The binder covers a largely helical surface of ribonuclease HII from Chloroflexota, where aromatic and aliphatic side chains lie beside a stretch of strand, with charged residues on either side.

Target sequence: MTAKFRQGNLPKRPHLRLENRYWNSGYKLVAGIDEAGRGAWAGPVVAAAVVLPVRPRFLRRKLKHVRDSKCLSPSIREKLSRLIFDVALLSGFGSSSPGEVDEHGIVNATRIAMFRAVTALSSQPDQLLIDAVDLNKELDIPQKAMYFGDSISLSVAAASILAKVYRDRLMVALSIEYPGYGFERHKGYGTNMHYDMLTQLRPTPVHRHTFKPIVSLSGV

Starting binder sequence: MTIEKRIAIGEKILLGKSKELTKPYNKARRAGDKKAAKYYEDKLEILYDQRHDLVVYKFIVSVYKQRQ

In silico complex, binder last:
Amino acid sequence: MTAKFRQGNLPKRPHLRLENRYWNSGYKLVAGIDEAGRGAWAGPVVAAAVVLPVRPRFLRRKLKHVRDSKCLSPSIREKLSRLIFDVALLSGFGSSSPGEVDEHGIVNATRIAMFRAVTALSSQPDQLLIDAVDLNKELDIPQKAMYFGDSISLSVAAASILAKVYRDRLMVALSIEYPGYGFERHKGYGTNMHYDMLTQLRPTPVHRHTFKPIVSLSGV
Amino acid sequence: MTIEKRIAIGEKILLGKSKELTKPYNKARRAGDKKAAKYYEDKLEILYDQRHDLVVYKFIVSVYKQRQ
Repeated sequence: MTAKFRQGNLPKRPHLRLENRYWNSGYKLVAGIDEAGRGAWAGPVVAAAVVLPVRPRFLRRKLKHVRDSKCLSPSIREKLSRLIFDVALLSGFGSSSPGEVDEHGIVNATRIAMFRAVTALSSQPDQLLIDAVDLNKELDIPQKAMYFGDSISLSVAAASILAKVYRDRLMVALSIEYPGYGFERHKGYGTNMHYDMLTQLRPTPVHRHTFKPIVSLSGV
Repeated sequence: MTIEKRIAIGEKILLGKSKELTKPYNKARRAGDKKAAKYYEDKLEILYDQRHDLVVYKFIVSVYKQRQ
């Protein structure tokens, strides 16, 4: 009887089981895709696409600490991001701006970022493994969308780490352009610190002006 | 020179330095020379970190260009 993927039945670590199935079926370029910043009040949504080597020796051992980026400390995420970048056959990044989030809504803006990440790859993938959403409207590439994809697929987990690290560094850069909001600490997410600073300093052009807290403050 | 050309030159330089160290690193590993292998591993790790930082910078530049 095949195990079903539910939150209670998730593996302890992401693995290569799905990738191995596709590789054994002749799909050589299997891309894992995830985003960061979907829930943030400021800054872009950033997506990453990662293609791991087919059946590389010691890949699972090399990436043994790779897991859902939310489960990792910032220093560990940075180390793993460097390792993933070195090991990956291909990687690509895409973003959608706060203005695109406001114009298209968060779900469509996330798809745009993911589309850009896939098209930034130097070769088109044969198969996509995507956390939560699909890109069927955007791409004619075979796809598997999965809830908790970064807990199941090592490729999706690797993409989650790259997206998080790259977006975090971008938010630090934005904190220099827009000082005083705490972007270097909260990365644009809706913390008490971020809310307090918004009431004092008002929203910036990099805030998502259609998100509820920003809408309420901009009306004042 | 454009920022994109500077980045591309930096990527080529760092990749070339990594390739120059890969052969002696692998030779030291196969010979069981742990001191030499560690020496090359440490240098390769620095280059690996520099290459990653350059790719992050390239991404940030691309985001700022989209805003213009």

This 68-residue minibinder lays its second helix across the target, from Arg82 and Asp86, past Phe85, Tyr166 and Leu170, to Glu177. All structures and binding outcomes here are computed predictions, not measurements. Each step alters the current lead, the best binder so far, and is compared with it.

## Step 1: Position 60

Q: Is binding gained or reduced with I60T?

A: Sharply reduced, the model predicts. Binder Ile60 rests against target Arg169 and Leu170, whereas the threonine variant cannot be placed reliably. A smaller, polar side chain probably covers this greasy patch poorly.

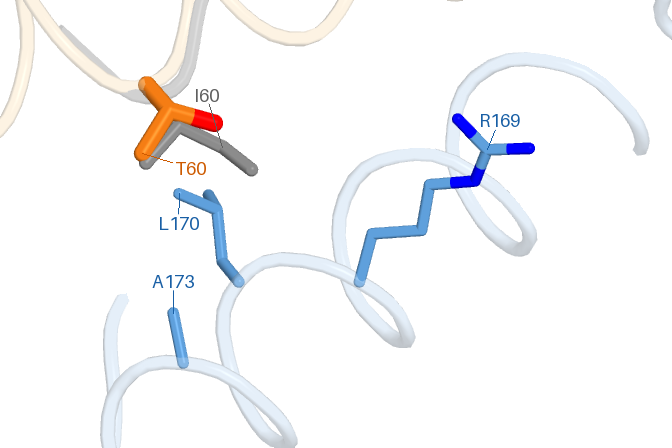
I60T near target Arg169, Leu170 and Ala173, with the old side chain gray, the new one orange and target residues blue. The close-ups each come from a single predicted structure, whose polar contacts are dashed; the text counts only contacts that most of the models share.

## Step 2: Position 53

Q: Before I order D53W, does it hurt binding?

A: Yes, predicted binding suffers badly. Binder Asp53 forms a salt bridge with target Arg169, and with tryptophan no convincing complex emerges. The bulky ring may not fit this polar spot.

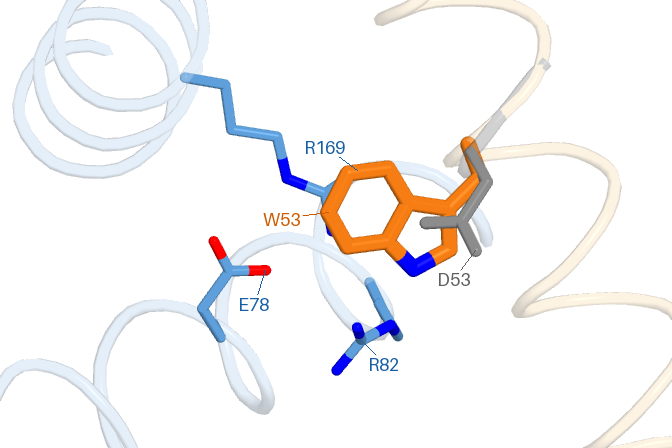
D53W laid onto the earlier pose, near target Glu78, Arg82 and Arg169.

## Step 3: Positions 52 and 60

Q: Is the interaction likely to be reinforced by H52F+I60L?

A: No, likely undermined. Binder His52 hydrogen-bonds to target Ser81; phenylalanine cannot, and moves toward Phe93 and Val165. Leucine at 60 gives up target Arg169 and Leu170, only grazing Ala173 and Leu174. The whole binder shifts, and neither substitution can be blamed alone.

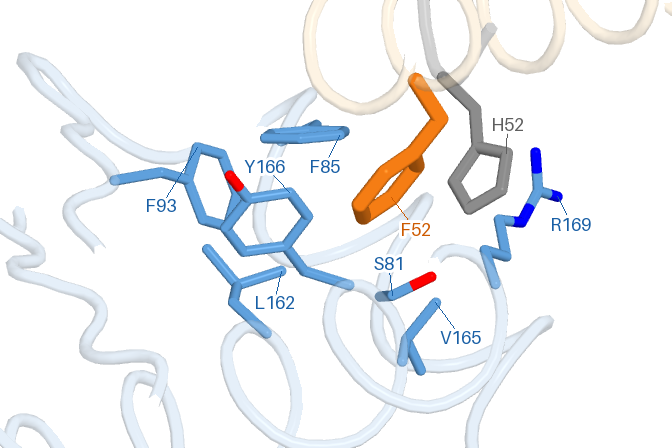
H52F, with the old binder laid onto the new pose, near target Ser81, Phe85, Phe93 and Tyr166.

## Step 4: Position 60

Q: Is binding gained or reduced with I60V?

A: Reduced, by prediction. Isoleucine reaches target Arg169 and Leu170, but valine leaves the binder's placement uncertain. Since valine is also hydrophobic, reach and shape seem to matter here.

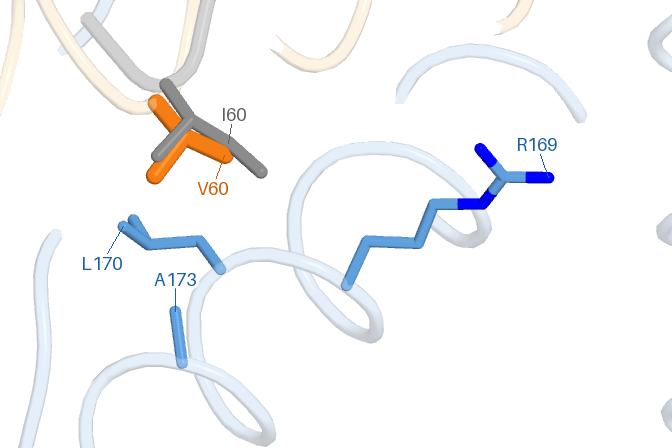
I60V near target Arg169, Leu170 and Ala173.

## Step 5: Positions 48 and 51

Q: Before Y48M+R51S goes on the order sheet, does it hurt binding?

A: No, it is modelled as essentially neutral. Methionine leans on target Asp86 as tyrosine does. Binder Arg51 only brushes target Phe85 and Asp86, and serine still brushes Phe85. The starting design remains the current lead.

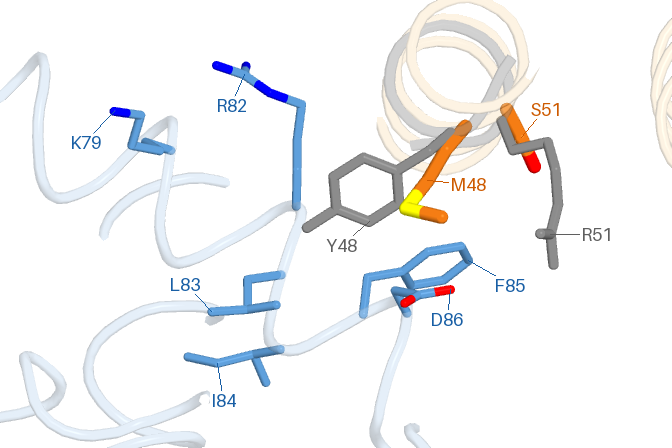
Y48M+R51S near target Arg82, Phe85 and Asp86.

## Step 6: Position 18

Q: Is S18K likely to reinforce the interaction?

A: Yes, likely reinforced. Ser18, in the binder's first helix, has no lasting target contact, while lysine just reaches target Asp86. Attraction between their opposite charges may explain the gain. S18K joins the current lead.

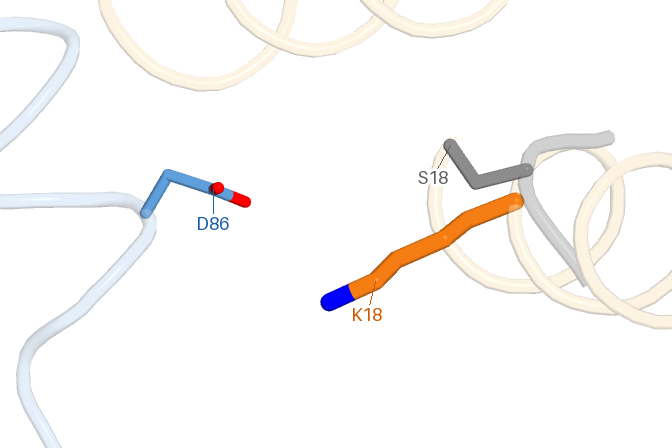
S18K near target Asp86.

## Step 7: Positions 55 and 64

Q: Is binding gained or reduced with V55E+Y64F?

A: Neither; the prediction is about unchanged. Glutamate, like valine, lies against target Phe85 and Tyr166. Phenylalanine loses tyrosine's hydrogen bond to target Glu177, but keeps Leu170 and Leu174 and adds Ala173. The effects could be small or could cancel, and the pair is not kept.

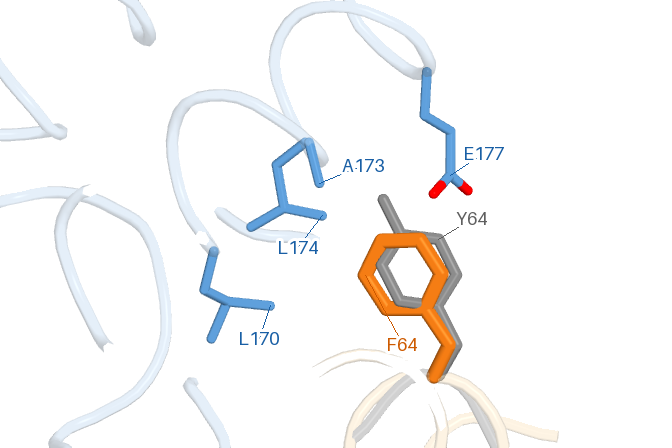
Y64F near target Leu170, Ala173, Leu174 and Glu177.

## Step 8: Position 55

Q: Before I order V55S, does it hurt binding?

A: No, it is predicted to help greatly. Serine keeps valine's contacts with target Phe85 and Tyr166 and adds a hydrogen bond to Tyr166, while binder Phe59 now also meets target Ser95. A small hydroxyl side chain may let the helix seat more snugly. V55S is carried forward.

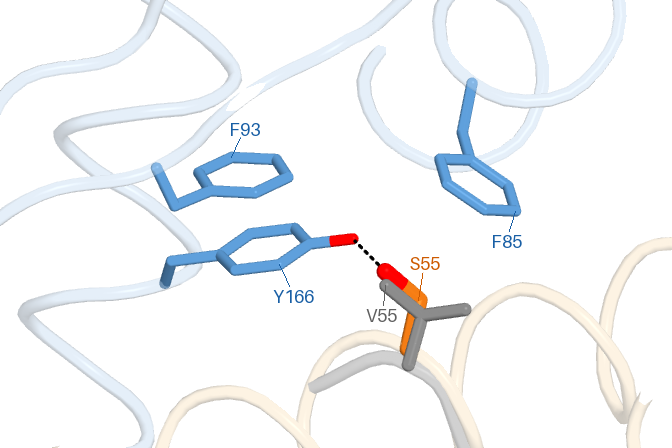
V55S near target Phe85, Phe93 and Tyr166.

## Step 9: Position 53

Q: Is the interaction likely to be reinforced by D53Q?

A: No, likely left as is. A hydrogen bond replaces the salt bridge to target Arg169, and binder His52 loses touch with target Tyr166. A neutral polar partner apparently suffices for the arginine. The current lead keeps Asp53.

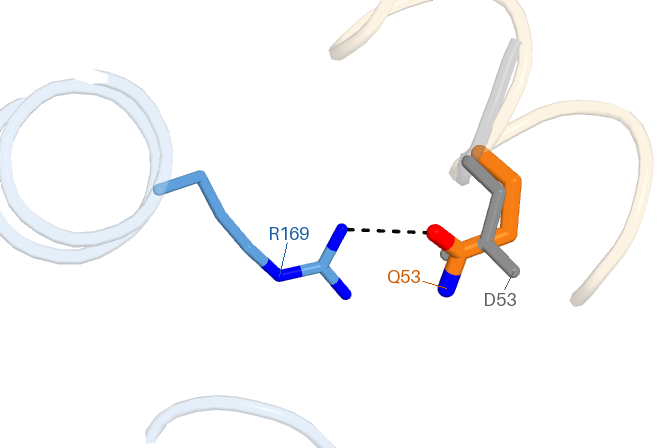
D53Q near target Arg169.

## Step 10: Position 51

Q: Is binding gained or reduced with R51D?

A: Greatly reduced, in the model. In the current lead, Arg51 and Lys18 both form salt bridges with target Asp86. Aspartate makes no stable contact, the binder shifts, and both bridges vanish. Since serine is tolerated in step 5, repulsion from Asp86 is a likelier cause than the missing arginine alone.

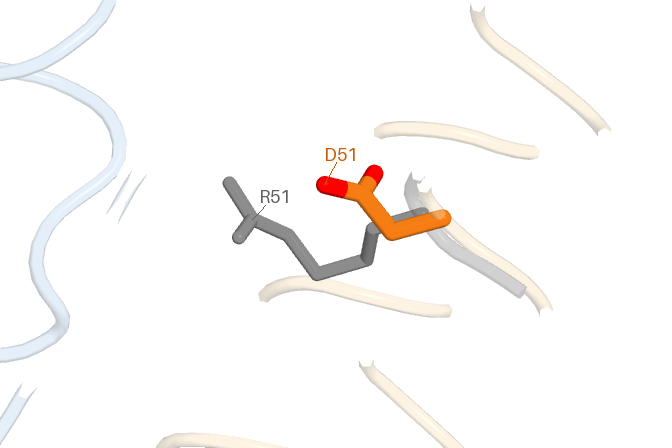
R51D, with the old binder laid onto the new pose.

## Step 11: Position 56

Q: Before I put V56Y on the order sheet, does it hurt binding?

A: Yes, computed binding suffers severely. Tyrosine retains valine's contacts with target Tyr166 and Arg169, and even hydrogen-bonds to the backbone of Arg169 and Leu170. However, binder Ser55, Ile60 and Tyr64 each lose some packing, suggesting that the large ring props its neighbours away.

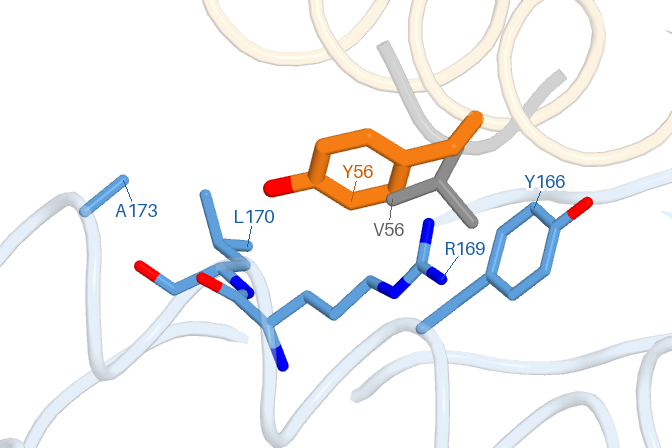
V56Y near target Tyr166, Arg169, Leu170 and Ala173.

## Step 12: Position 63

Q: Is V63L likely to reinforce the interaction?

A: No, likely undermined. Both side chains touch target Leu170. Leucine also reaches target Ser95, and binder Phe59 picks up target Gly94, so the contacts do not explain the decline.

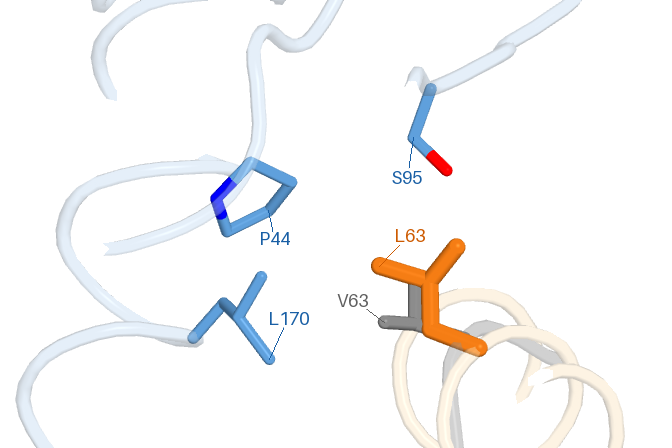
V63L near target Pro44, Ser95 and Leu170.

## Step 13: Position 49

Q: Is binding gained or reduced with D49L?

A: Neither; predicted binding holds about level. Leucine loses aspartate's salt bridge to target Arg82 but still lies along that side chain, so the charge pair looks dispensable. The current lead keeps Asp49.

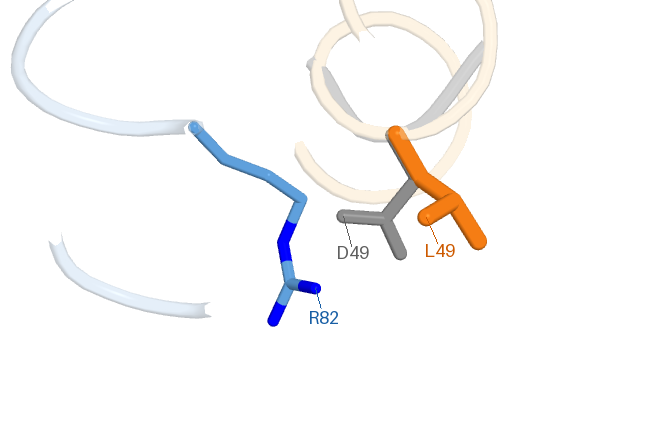
D49L near target Arg82.

## Step 14: Positions 47 and 48

Q: Before I order L47V+Y48R, does it hurt binding?

A: No, it is expected to help. Binder position 47 has no persistent target contact either way. Arginine at 48 keeps tyrosine's contact with target Asp86 and adds one with Arg82, despite their like charges. The nearby acid may offset that repulsion, though neither substitution is tested alone. Both enter the current lead.

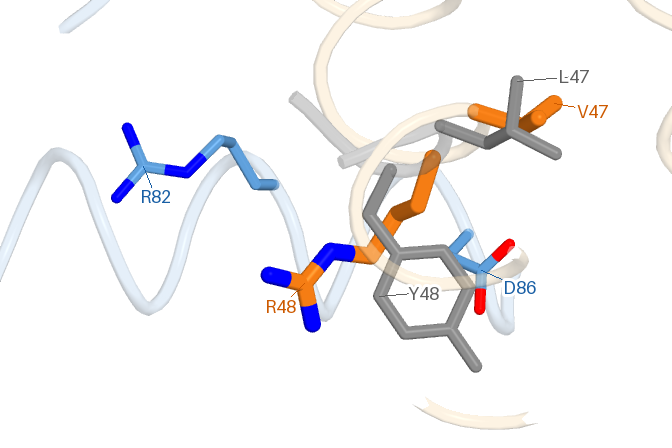
L47V+Y48R with target Arg82 and Asp86.

## Step 15: Position 59

Q: Is the interaction likely to be reinforced by F59I?

A: No, likely undermined. Binder Phe59 spans target Val46, Phe93, Gly94, Ser95 and Tyr166. Isoleucine misses Val46 and Ser95, and probably cannot fill the space that the broad ring occupies.

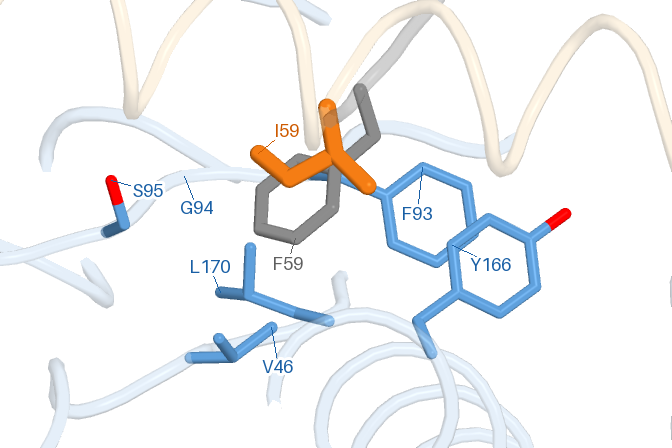
F59I near target Val46, Phe93, Gly94, Ser95 and Tyr166.

## Step 16: Position 51

Q: Is binding gained or reduced with R51P?

A: Heavily reduced, by prediction. Binder Arg51 now only skims target Phe85 and Asp86, and proline still skims Phe85. Yet losses spread along the binder, to Arg48, Ser55 and Tyr64. Proline lacks a backbone amide hydrogen and probably distorts the helix.

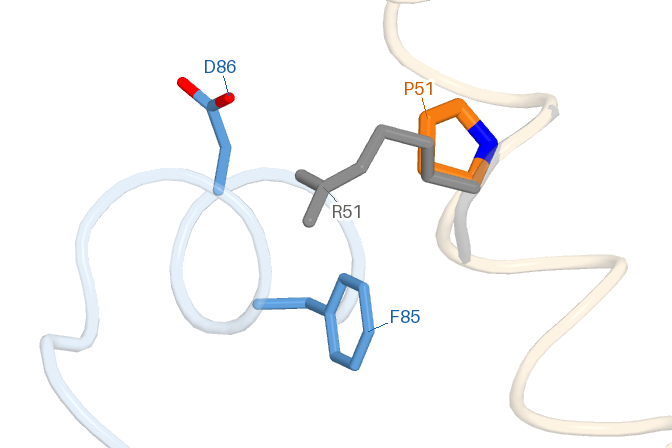
R51P near target Phe85 and Asp86.

## Step 17: Positions 59 and 60

Q: Before F59P+I60T goes on the order sheet, does it hurt binding?

A: Yes, modelled binding suffers greatly. Binder Phe59 and Ile60 cover the target from Phe93 to Leu170, and without them no reliable bound arrangement appears. I60T is already damaging alone in step 1, and proline plausibly adds a bent helix to the loss of the ring.

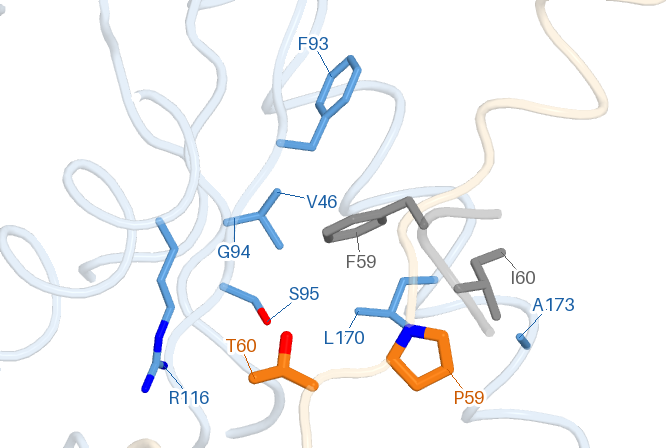
F59P+I60T laid onto the earlier pose, near target Val46, Phe93, Leu170 and Ala173.

## Step 18: Positions 49 and 55

Q: Is D49Q+S55F likely to reinforce the interaction?

A: No, likely undermined, and severely. Glutamine touches target Arg82 without the salt bridge. Phenylalanine gains target Ser91 and Phe93 but forfeits serine's hydrogen bond to Tyr166, and binder Phe59 slips off target Ser95. Position 49 tolerates leucine, so crowding at 55 is plausible, though the pair does not isolate it.

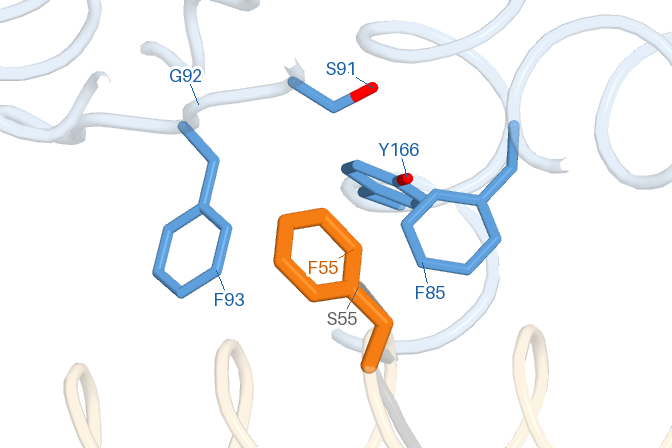
S55F near target Phe85, Ser91, Phe93 and Tyr166.

## What the predictions favor

The best design carries S18K+L47V+Y48R+V55S and is predicted to bind far better than the start.

Its sequence: MTIEKRIAIGEKILLGKKKELTKPYNKARRAGDKKAAKYYEDKLEIVRDQRHDLSVYKFIVSVYKQRQ

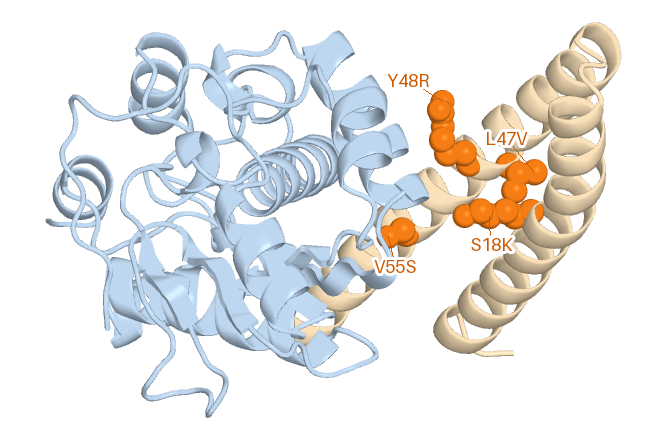
The final complex, with the target pale blue, the binder pale orange and the S18K+L47V+Y48R+V55S side chains as orange spheres.

The predictions favor an unbroken binder helix with a closely fitted hydrophobic centre: aromatic Phe59 against the target's strands, Ile60 on target Leu170, and compact valines at 56 and 63. Beside these, they favor a small hydrogen-bonding serine at 55 for target Tyr166, with His52 retained against target Ser81.

Around the edge, positive side chains at binder positions 18, 48 and 51 appear to suit target Asp86, while binder Tyr64 and Arg67 meet target Glu177. The binder's acids look more negotiable, with leucine tolerated at 49 and glutamine at 53.

The predictions disfavor large rings at binder positions 53, 56 and probably 55, smaller side chains at 59 or 60, negative charge at 51, and proline within the binding helix.